Biochemist: The target is a GDSL family lipase from Alphaproteobacteria: MTELRVCFIGDSLVLGTGDDEFLGWPGRIIKNERKAGHDVTLYNTGIRGDTTLMIEARWRAEAEARLPTENPCALVFSFGCNDMAMQDGILRNAPEDAVASARRMISDAKDWLPTLWIGPPPVNDDDMPFSSAPGRYRFMSSSRNLQLSEMFEDVADELGVPYLDLFTPLASNPEWPKHYIPGDGVHPRSGGYDIIAEQIVGWDAWRKWFDG

The starting design is a 94-residue minibinder: NKHLDKIAKIAKLAPQNPEAAKKAKKMLFELMDEVEKDVENEKSKKAIKKMKKKAKKKPPNLLYILYVLYLLLVIIFDSEEEAKKIALELFGLI

A model of the two together, with the target as the first chain:
Amino acid sequence: MTELRVCFIGDSLVLGTGDDEFLGWPGRIIKNERKAGHDVTLYNTGIRGDTTLMIEARWRAEAEARLPTENPCALVFSFGCNDMAMQDGILRNAPEDAVASARRMISDAKDWLPTLWIGPPPVNDDDMPFSSAPGRYRFMSSSRNLQLSEMFEDVADELGVPYLDLFTPLASNPEWPKHYIPGDGVHPRSGGYDIIAEQIVGWDAWRKWFDG
Amino acid sequence: NKHLDKIAKIAKLAPQNPEAAKKAKKMLFELMDEVEKDVENEKSKKAIKKMKKKAKKKPPNLLYILYVLYLLLVIIFDSEEEAKKIALELFGLI
């Protein structure tokens, strides 16, 4: 039996936007570990629309407020999809700026607590643009998400932080695109969060937190 | 450039069906070996070795194959700008 308090840090996909069960994938993987008898606490700090730079600005204070020094704690990050969105003809963040921000953030995180990092998924390119509000359009791209994920993975390797390539298995799974919210282009429904959760629960780096 | 015909063949093969994607991935590894032998600088050789190590662990996915072809174009032409032009012409992806 493992005791652990986990803070999940990221954007709408960490939050679980589109999930009628209000669990997202963080709730699903924590539920799985609690069913296995582990004393696990979930703190979800996902914010819809946040880029890597926006997350960098808030994550440490939010995690510190939730994670006591006297208990075993850990961090799980996922972000990047919002960086690679074209809004008003401009990328919200240049890839190199997103990577530099991620490097600072993950370097800080790994020096503080056990840290895992999960890459951005594909989007439904045929449903672009995504509309977050009337008059606000974001053109996201699976190819740009893939590029960023590959750059993030290189940073993770340099820092010695486990990284999960979420993009490739989802892009290769014919069931994954069936779960996109129709007309949305970005967010899945509950079944898509099931698929994401399956990838994470089976990930050796996640298992090591509970197998030992 | 002598590698462009093979790049174009891989890009045309990969989207056809799952078996074609598997064959395209095998051709991609052959191409990476050929480019690695042809490039002179050690930084490019190391980049290709890393690309092969990562690609070995990935399923035969169209977008991933095209991304690796793009990275090879960057190495071959020593220019992201030229590689993007060629990638757009050959497979429409940037």

Where do they meet?

Structural biologist: All the structures and binding changes here come from computation, with nothing measured. The site is a mostly helical surface running from target Ser142 to Ser172, so residues numbered above 100 are the target's and the rest are the binder's.

Part of the site is acidic. Lys50 and Lys54 in binder helix 3, and Lys58 in the following loop, form salt bridges to a patch made of Glu150, Glu153, Asp154 and Asp165. Alongside, Pro59 in that loop and Leu63, Tyr64 and Tyr67 in helix 4 rest against the target.

Biochemist: The first step is Lys25Tyr with Leu93Asn. What happens?

Structural biologist: Neither Lys25, in helix 2, nor Leu93, near the C-terminus, has a lasting target contact. The modelled interaction gets stronger, and this becomes the working design. The new residues don't engage the target either, and Lys58 loses a contact with Thr168, so the contacts don't explain the gain.

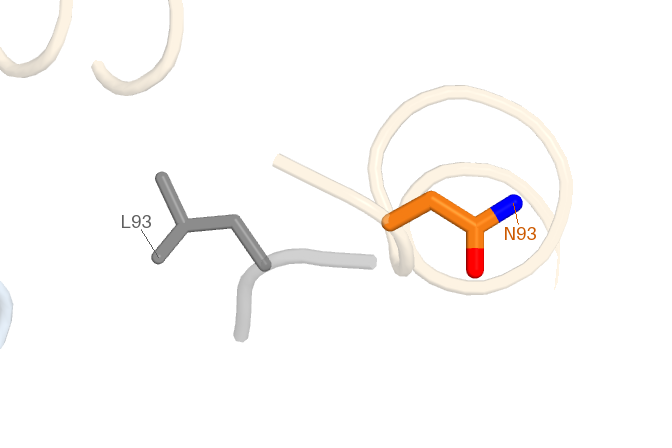
Leu93Asn, with the old binder laid onto the new pose, has its old side chain in gray and its new one in orange; target residues, blue in other close-ups, are too distant to draw. Here and below, any dashes link polar atoms that lie close in one sampled model; a bond that most other predictions lack is treated as absent in the text.

Biochemist: What about Lys46Glu with Asn61Ala?

Structural biologist: Lys46 in helix 3 has no consistent partner, while Asn61 in the loop grazes Ala171 and Ser172. The pair is predicted to improve binding and joins the working design. Glu46 stays out of contact, but Ala61 rests against Thr168. A small methyl group may fit there better than a polar amide, though neither swap is tested alone.

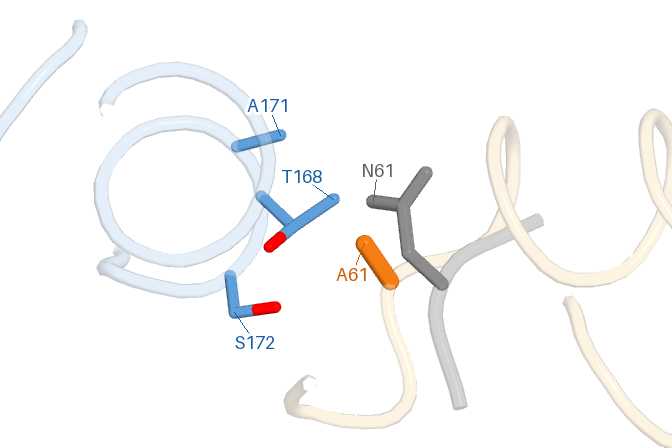
Asn61Ala is shown with target Thr168, Ala171 and Ser172.

Biochemist: And Lys58Arg with Leu63Tyr?

Structural biologist: Lys58 forms salt bridges with Glu150, Glu153 and Asp165, and Leu63 lies against Ser142 and Phe167. This variant is predicted to bind far more weakly and is dropped. It has no reliable placement on the target, so its contacts are unknown. Arginine keeps the charge, which suggests a problem of shape or polarity in one or both larger side chains.

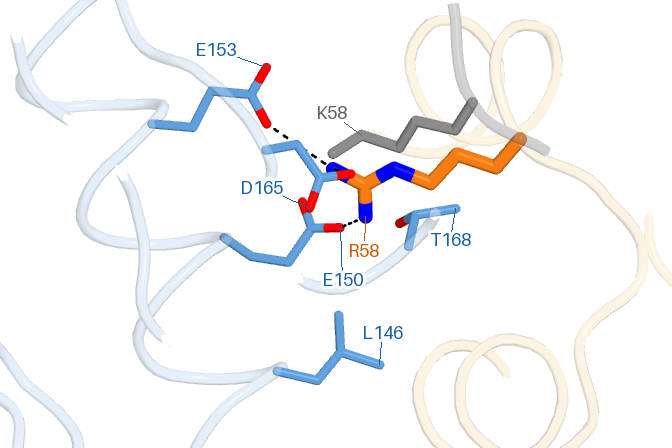
Lys58Arg appears with target Leu146, Glu150, Glu153, Asp165 and Thr168.

Biochemist: How do Lys58His and Pro60His fare?

Structural biologist: Both are in the loop, where Lys58 reaches the acidic patch and Pro60 just brushes Ser172. The modelled interaction gets much weaker, so the working design stands. No dependable binding arrangement emerges. Histidine is shorter than lysine and mostly neutral, so it probably forfeits the salt bridges, while removing proline may loosen the loop.

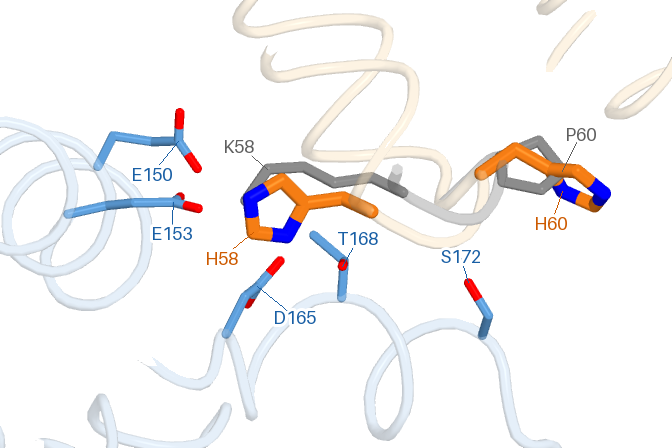
Lys58His and Pro60His are laid onto the earlier pose, beside target Glu150, Glu153, Asp165 and Ser172.

Biochemist: What comes of Lys50Glu with Leu63Glu?

Structural biologist: Lys50 pairs with Asp154, and Leu63 touches Ser142 and Phe167. These swaps are predicted to be very harmful and are left behind. The binder's position becomes uncertain. Plausibly the acidic surface repels the added carboxylates, and a charge is costly to bury against Phe167.

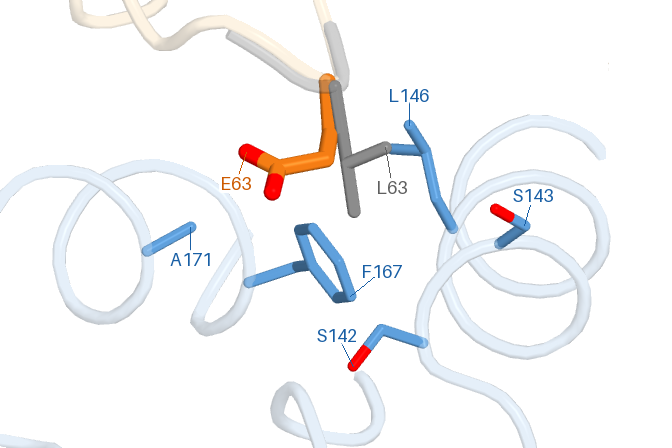
Leu63Glu is overlaid on the earlier pose, near target Ser142, Leu146 and Phe167.

Biochemist: Next is Leu63Ser with Tyr64Met.

Structural biologist: In helix 4, Leu63 meets Ser142 and Phe167, while Tyr64, which starts out against Glu150, now leans on Thr168. The result is expected to be a much weaker binder and isn't kept. It finds no convincing fit. Serine offers little nonpolar surface, and methionine trades a flat ring for a flexible chain, so packing could suffer at either position.

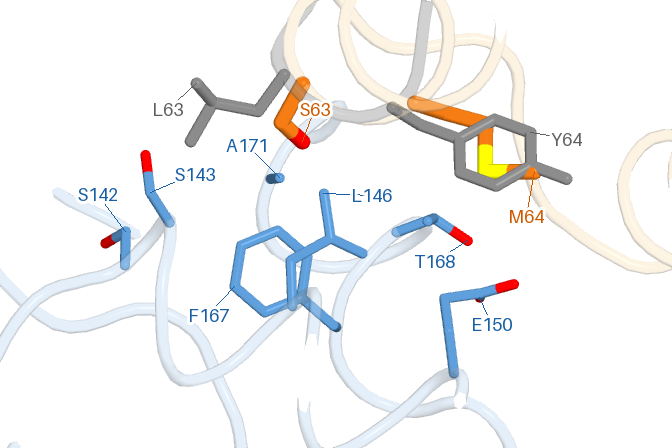
Leu63Ser and Tyr64Met are placed on the earlier pose, with target Ser142, Glu150, Phe167 and Thr168.

Biochemist: What do Leu63Phe and Tyr67Phe do?

Structural biologist: Leu63 sits on Ser142 and Phe167, and Tyr67, a helical turn along, lies across Leu146, Gln147 and Glu150. The step is predicted to impair binding severely, so both original residues stay. The new contacts can't be trusted. A rigid ring may not fit where branched leucine does, or the hydroxyl of Tyr67 may matter beside its polar neighbours.

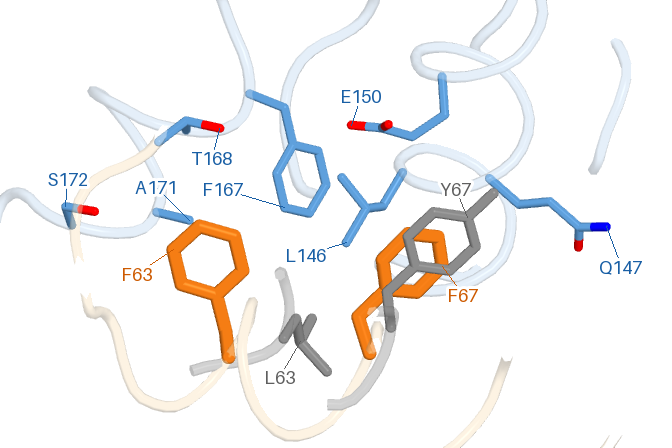
Leu63Phe and Tyr67Phe are drawn with target Leu146, Gln147, Glu150 and Phe167.

Biochemist: And Pro59Thr with Tyr64Lys?

Structural biologist: Pro59 touches Thr168 and Ser172, and Tyr64 also contacts Thr168. The modelled interaction becomes far weaker, and neither swap is retained. With no clear binding mode, I can only infer that losing these rings disrupts packing around Thr168. Extra positive charge doesn't appear to compensate, even near an acidic patch.

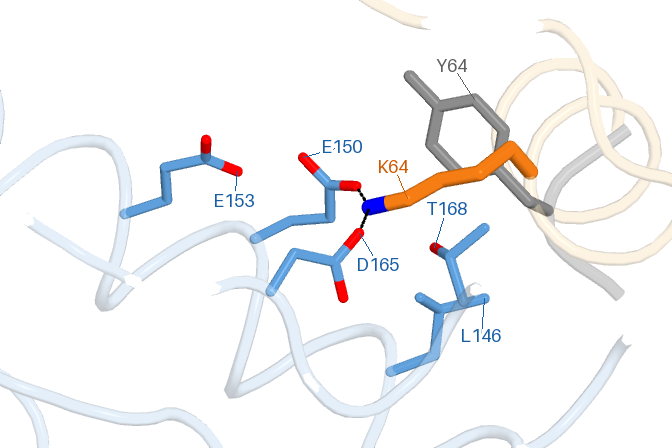
Tyr64Lys is shown among target Leu146, Glu150, Glu153, Asp165 and Thr168.

Biochemist: How about Pro59Leu with Tyr67Phe?

Structural biologist: Pro59 rests on Thr168 and Ser172, and Tyr67 on Leu146, Gln147 and Glu150. This design is predicted to bind much more weakly and is set aside. Leu59 keeps Ser172 but exchanges Thr168 for Pro169. Phe67 keeps Leu146 and Glu150 but loses Gln147, and Lys58 gains packing against Asp165. The cost may lie in losing proline's rigidity and fit at Thr168, the tyrosine hydroxyl near Gln147, or both.

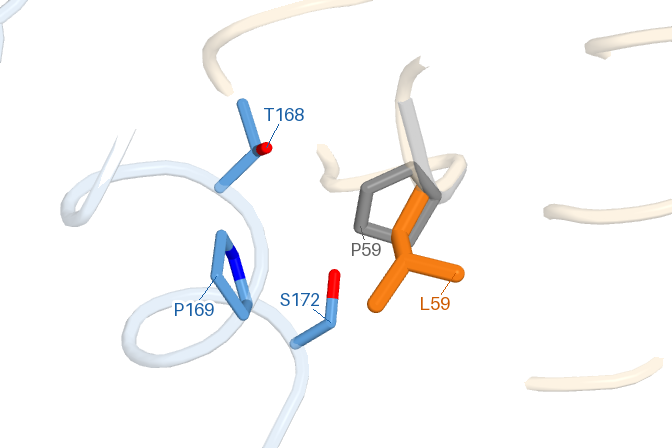
Pro59Leu appears beside target Thr168, Pro169 and Ser172.

Biochemist: What follows from Lys50Glu with Leu63Gln?

Structural biologist: Lys50 has its salt bridge to Asp154, and Leu63 its contacts with Ser142 and Phe167. The combination is predicted to be highly harmful, leaving the working design unchanged. Where the variant would sit is unclear. Glutamine is uncharged but may still be too polar for leucine's place, and Glu50 could repel Asp154.

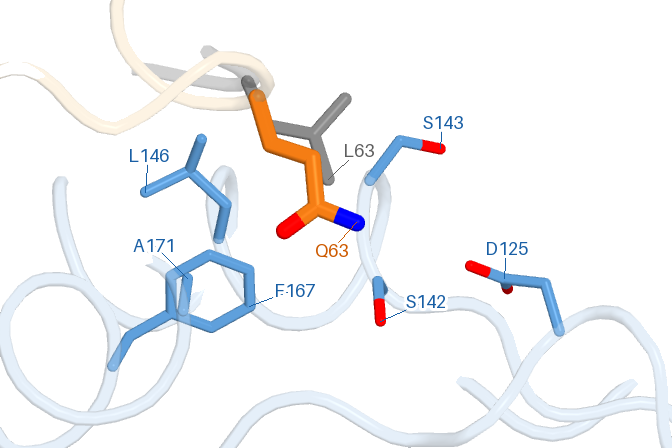
Leu63Gln is drawn with target Ser142, Ser143, Leu146 and Phe167.

Biochemist: And Leu63Tyr with Tyr67Pro?

Structural biologist: Leu63 holds helix 4 against Ser142 and Phe167, as Tyr67 does against Leu146, Gln147 and Glu150. A far weaker binder is expected, so the pair is discarded. There is no trustworthy complex to inspect. Proline removes the aromatic ring and a backbone hydrogen bond donor, probably distorting the helix, while tyrosine may crowd position 63.

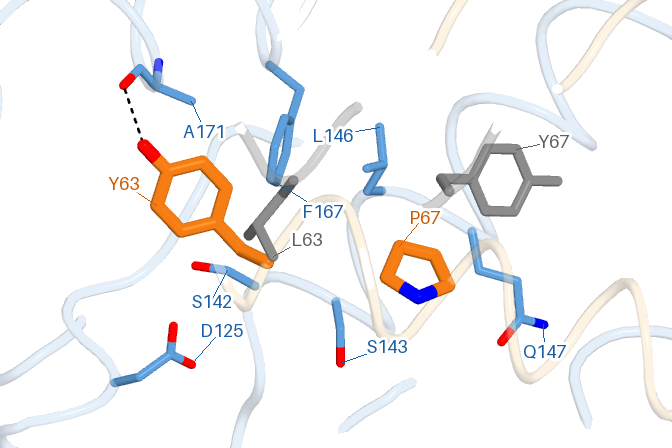
Leu63Tyr and Tyr67Pro are shown with target Ser142, Leu146, Gln147 and Phe167.

Biochemist: What happens with Lys50Arg and Ala83Gly?

Structural biologist: Lys50 bridges to Asp154, while Ala83 in helix 5 has no stable target contact. The variant is predicted to bind more tightly and becomes the working design. Yet Arg50 only skims Asp154, and Gly83 doesn't engage the target, so the contacts leave the gain unexplained. The positive charge at position 50 survives, but a firm salt bridge there seems dispensable.

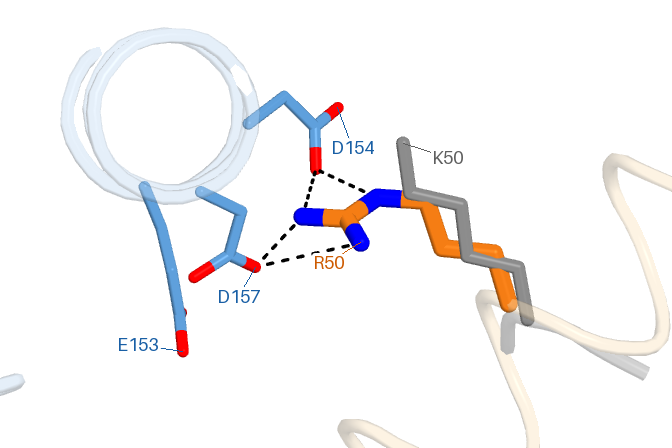
Lys50Arg appears with target Glu153, Asp154 and Asp157.

Biochemist: Then Arg50Gln with Tyr64Asn?

Structural biologist: Arg50 has that light contact with Asp154, and Tyr64 now spreads over Leu146, Glu150 and Thr168. These swaps are predicted to impair binding greatly and aren't adopted. The binder has no well-defined position. Asparagine probably can't cover the surface that tyrosine does, and losing a positive charge may reduce attraction to the acidic patch.

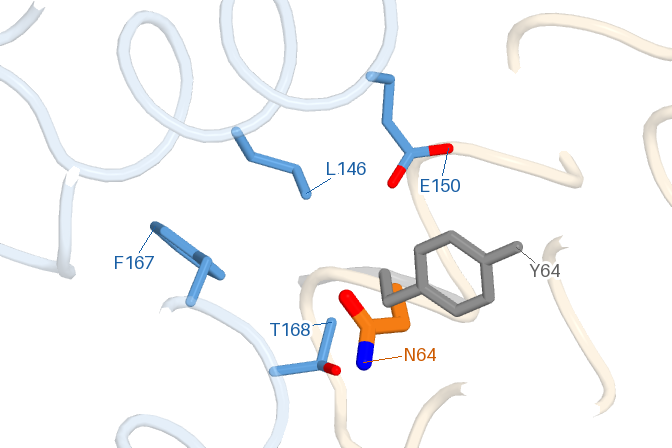
Tyr64Asn is laid onto the earlier pose, with target Leu146, Glu150, Phe167 and Thr168.

Biochemist: How does Leu63Asn with Tyr64Phe turn out?

Structural biologist: Leu63 contacts Ser142 and Phe167, and Tyr64 contacts Leu146, Glu150 and Thr168. The modelled interaction gets a great deal weaker, and the working design stays. No reliable contacts can be read. Phenylalanine preserves the ring, so I suspect polar Asn63, although the missing hydroxyl at position 64 could also matter.

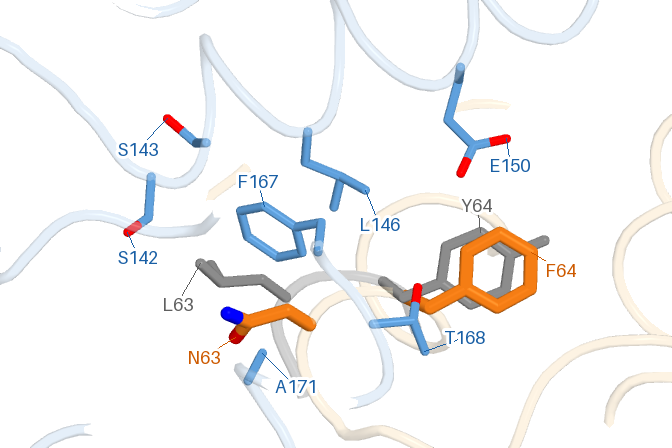
Leu63Asn and Tyr64Phe are drawn with target Ser142, Leu146, Glu150, Phe167 and Thr168.

Biochemist: What about Lys54Asn with Lys58Asp?

Structural biologist: Lys54 forms salt bridges with Glu150 and Asp154, hydrogen-bonds to the Glu150 backbone and lies along Glu153. Lys58 pairs with Glu150, Glu153 and Asp165 and again touches Thr168. The variant is expected to be a much weaker binder and isn't carried forward. Its placement is unresolved. Shorter side chains without positive charge would lose the salt bridges, and Asp58 probably adds repulsion.

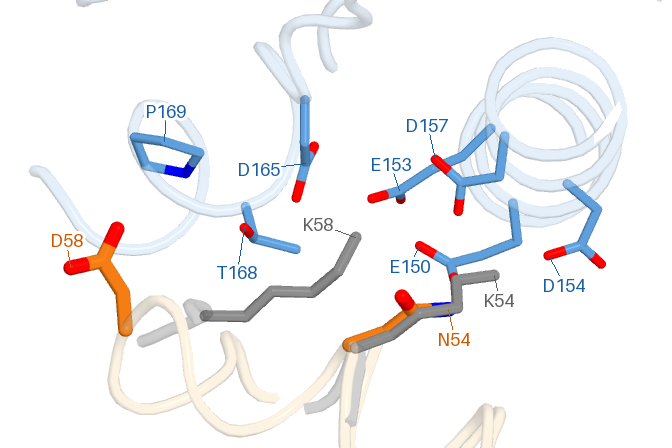
Lys54Asn and Lys58Asp are overlaid on the earlier pose, near target Glu150, Glu153, Asp154 and Asp165.

Biochemist: Which design comes out best overall?

Structural biologist: The one carrying Lys25Tyr, Lys46Glu, Lys50Arg, Asn61Ala, Ala83Gly and Leu93Asn. It is predicted to bind far more tightly than the start, with a confidently modelled interface: NKHLDKIAKIAKLAPQNPEAAKKAYKMLFELMDEVEKDVENEKSKEAIKRMKKKAKKKPPALLYILYVLYLLLVIIFDSEEEGKKIALELFGNI

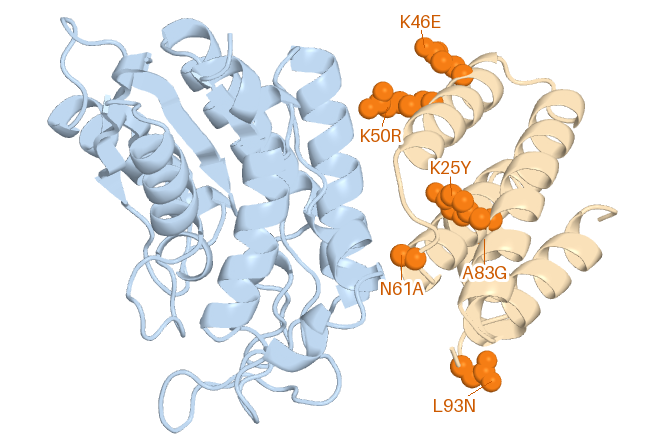
The final complex has the target in pale blue and the binder in pale orange, with side chains that differ from the start as orange spheres.

Biochemist: So what does this target want from a binder?

Structural biologist: The predictions favor long, positively charged lysines at binder positions 54 and 58, facing target Glu150, Glu153, Asp154 and Asp165. In the loop, they favor rigid Pro59 and small Ala61 against Thr168. On helix 4, they favor aliphatic Leu63 against Ser142 and Phe167, with Tyr64 and Tyr67 covering Leu146 and Glu150 and reaching Thr168 and Gln147 respectively. Position 50 accepts lysine or arginine.

Every swap comes paired with another, so these individual preferences are inferences. Still, the predicted gains all come from changes at the edge of the interface or away from it. The predictions argue against removing or reversing positive charge opposite the acidic patch, putting polar or aromatic residues at position 63, and replacing the loop prolines or the interface tyrosines.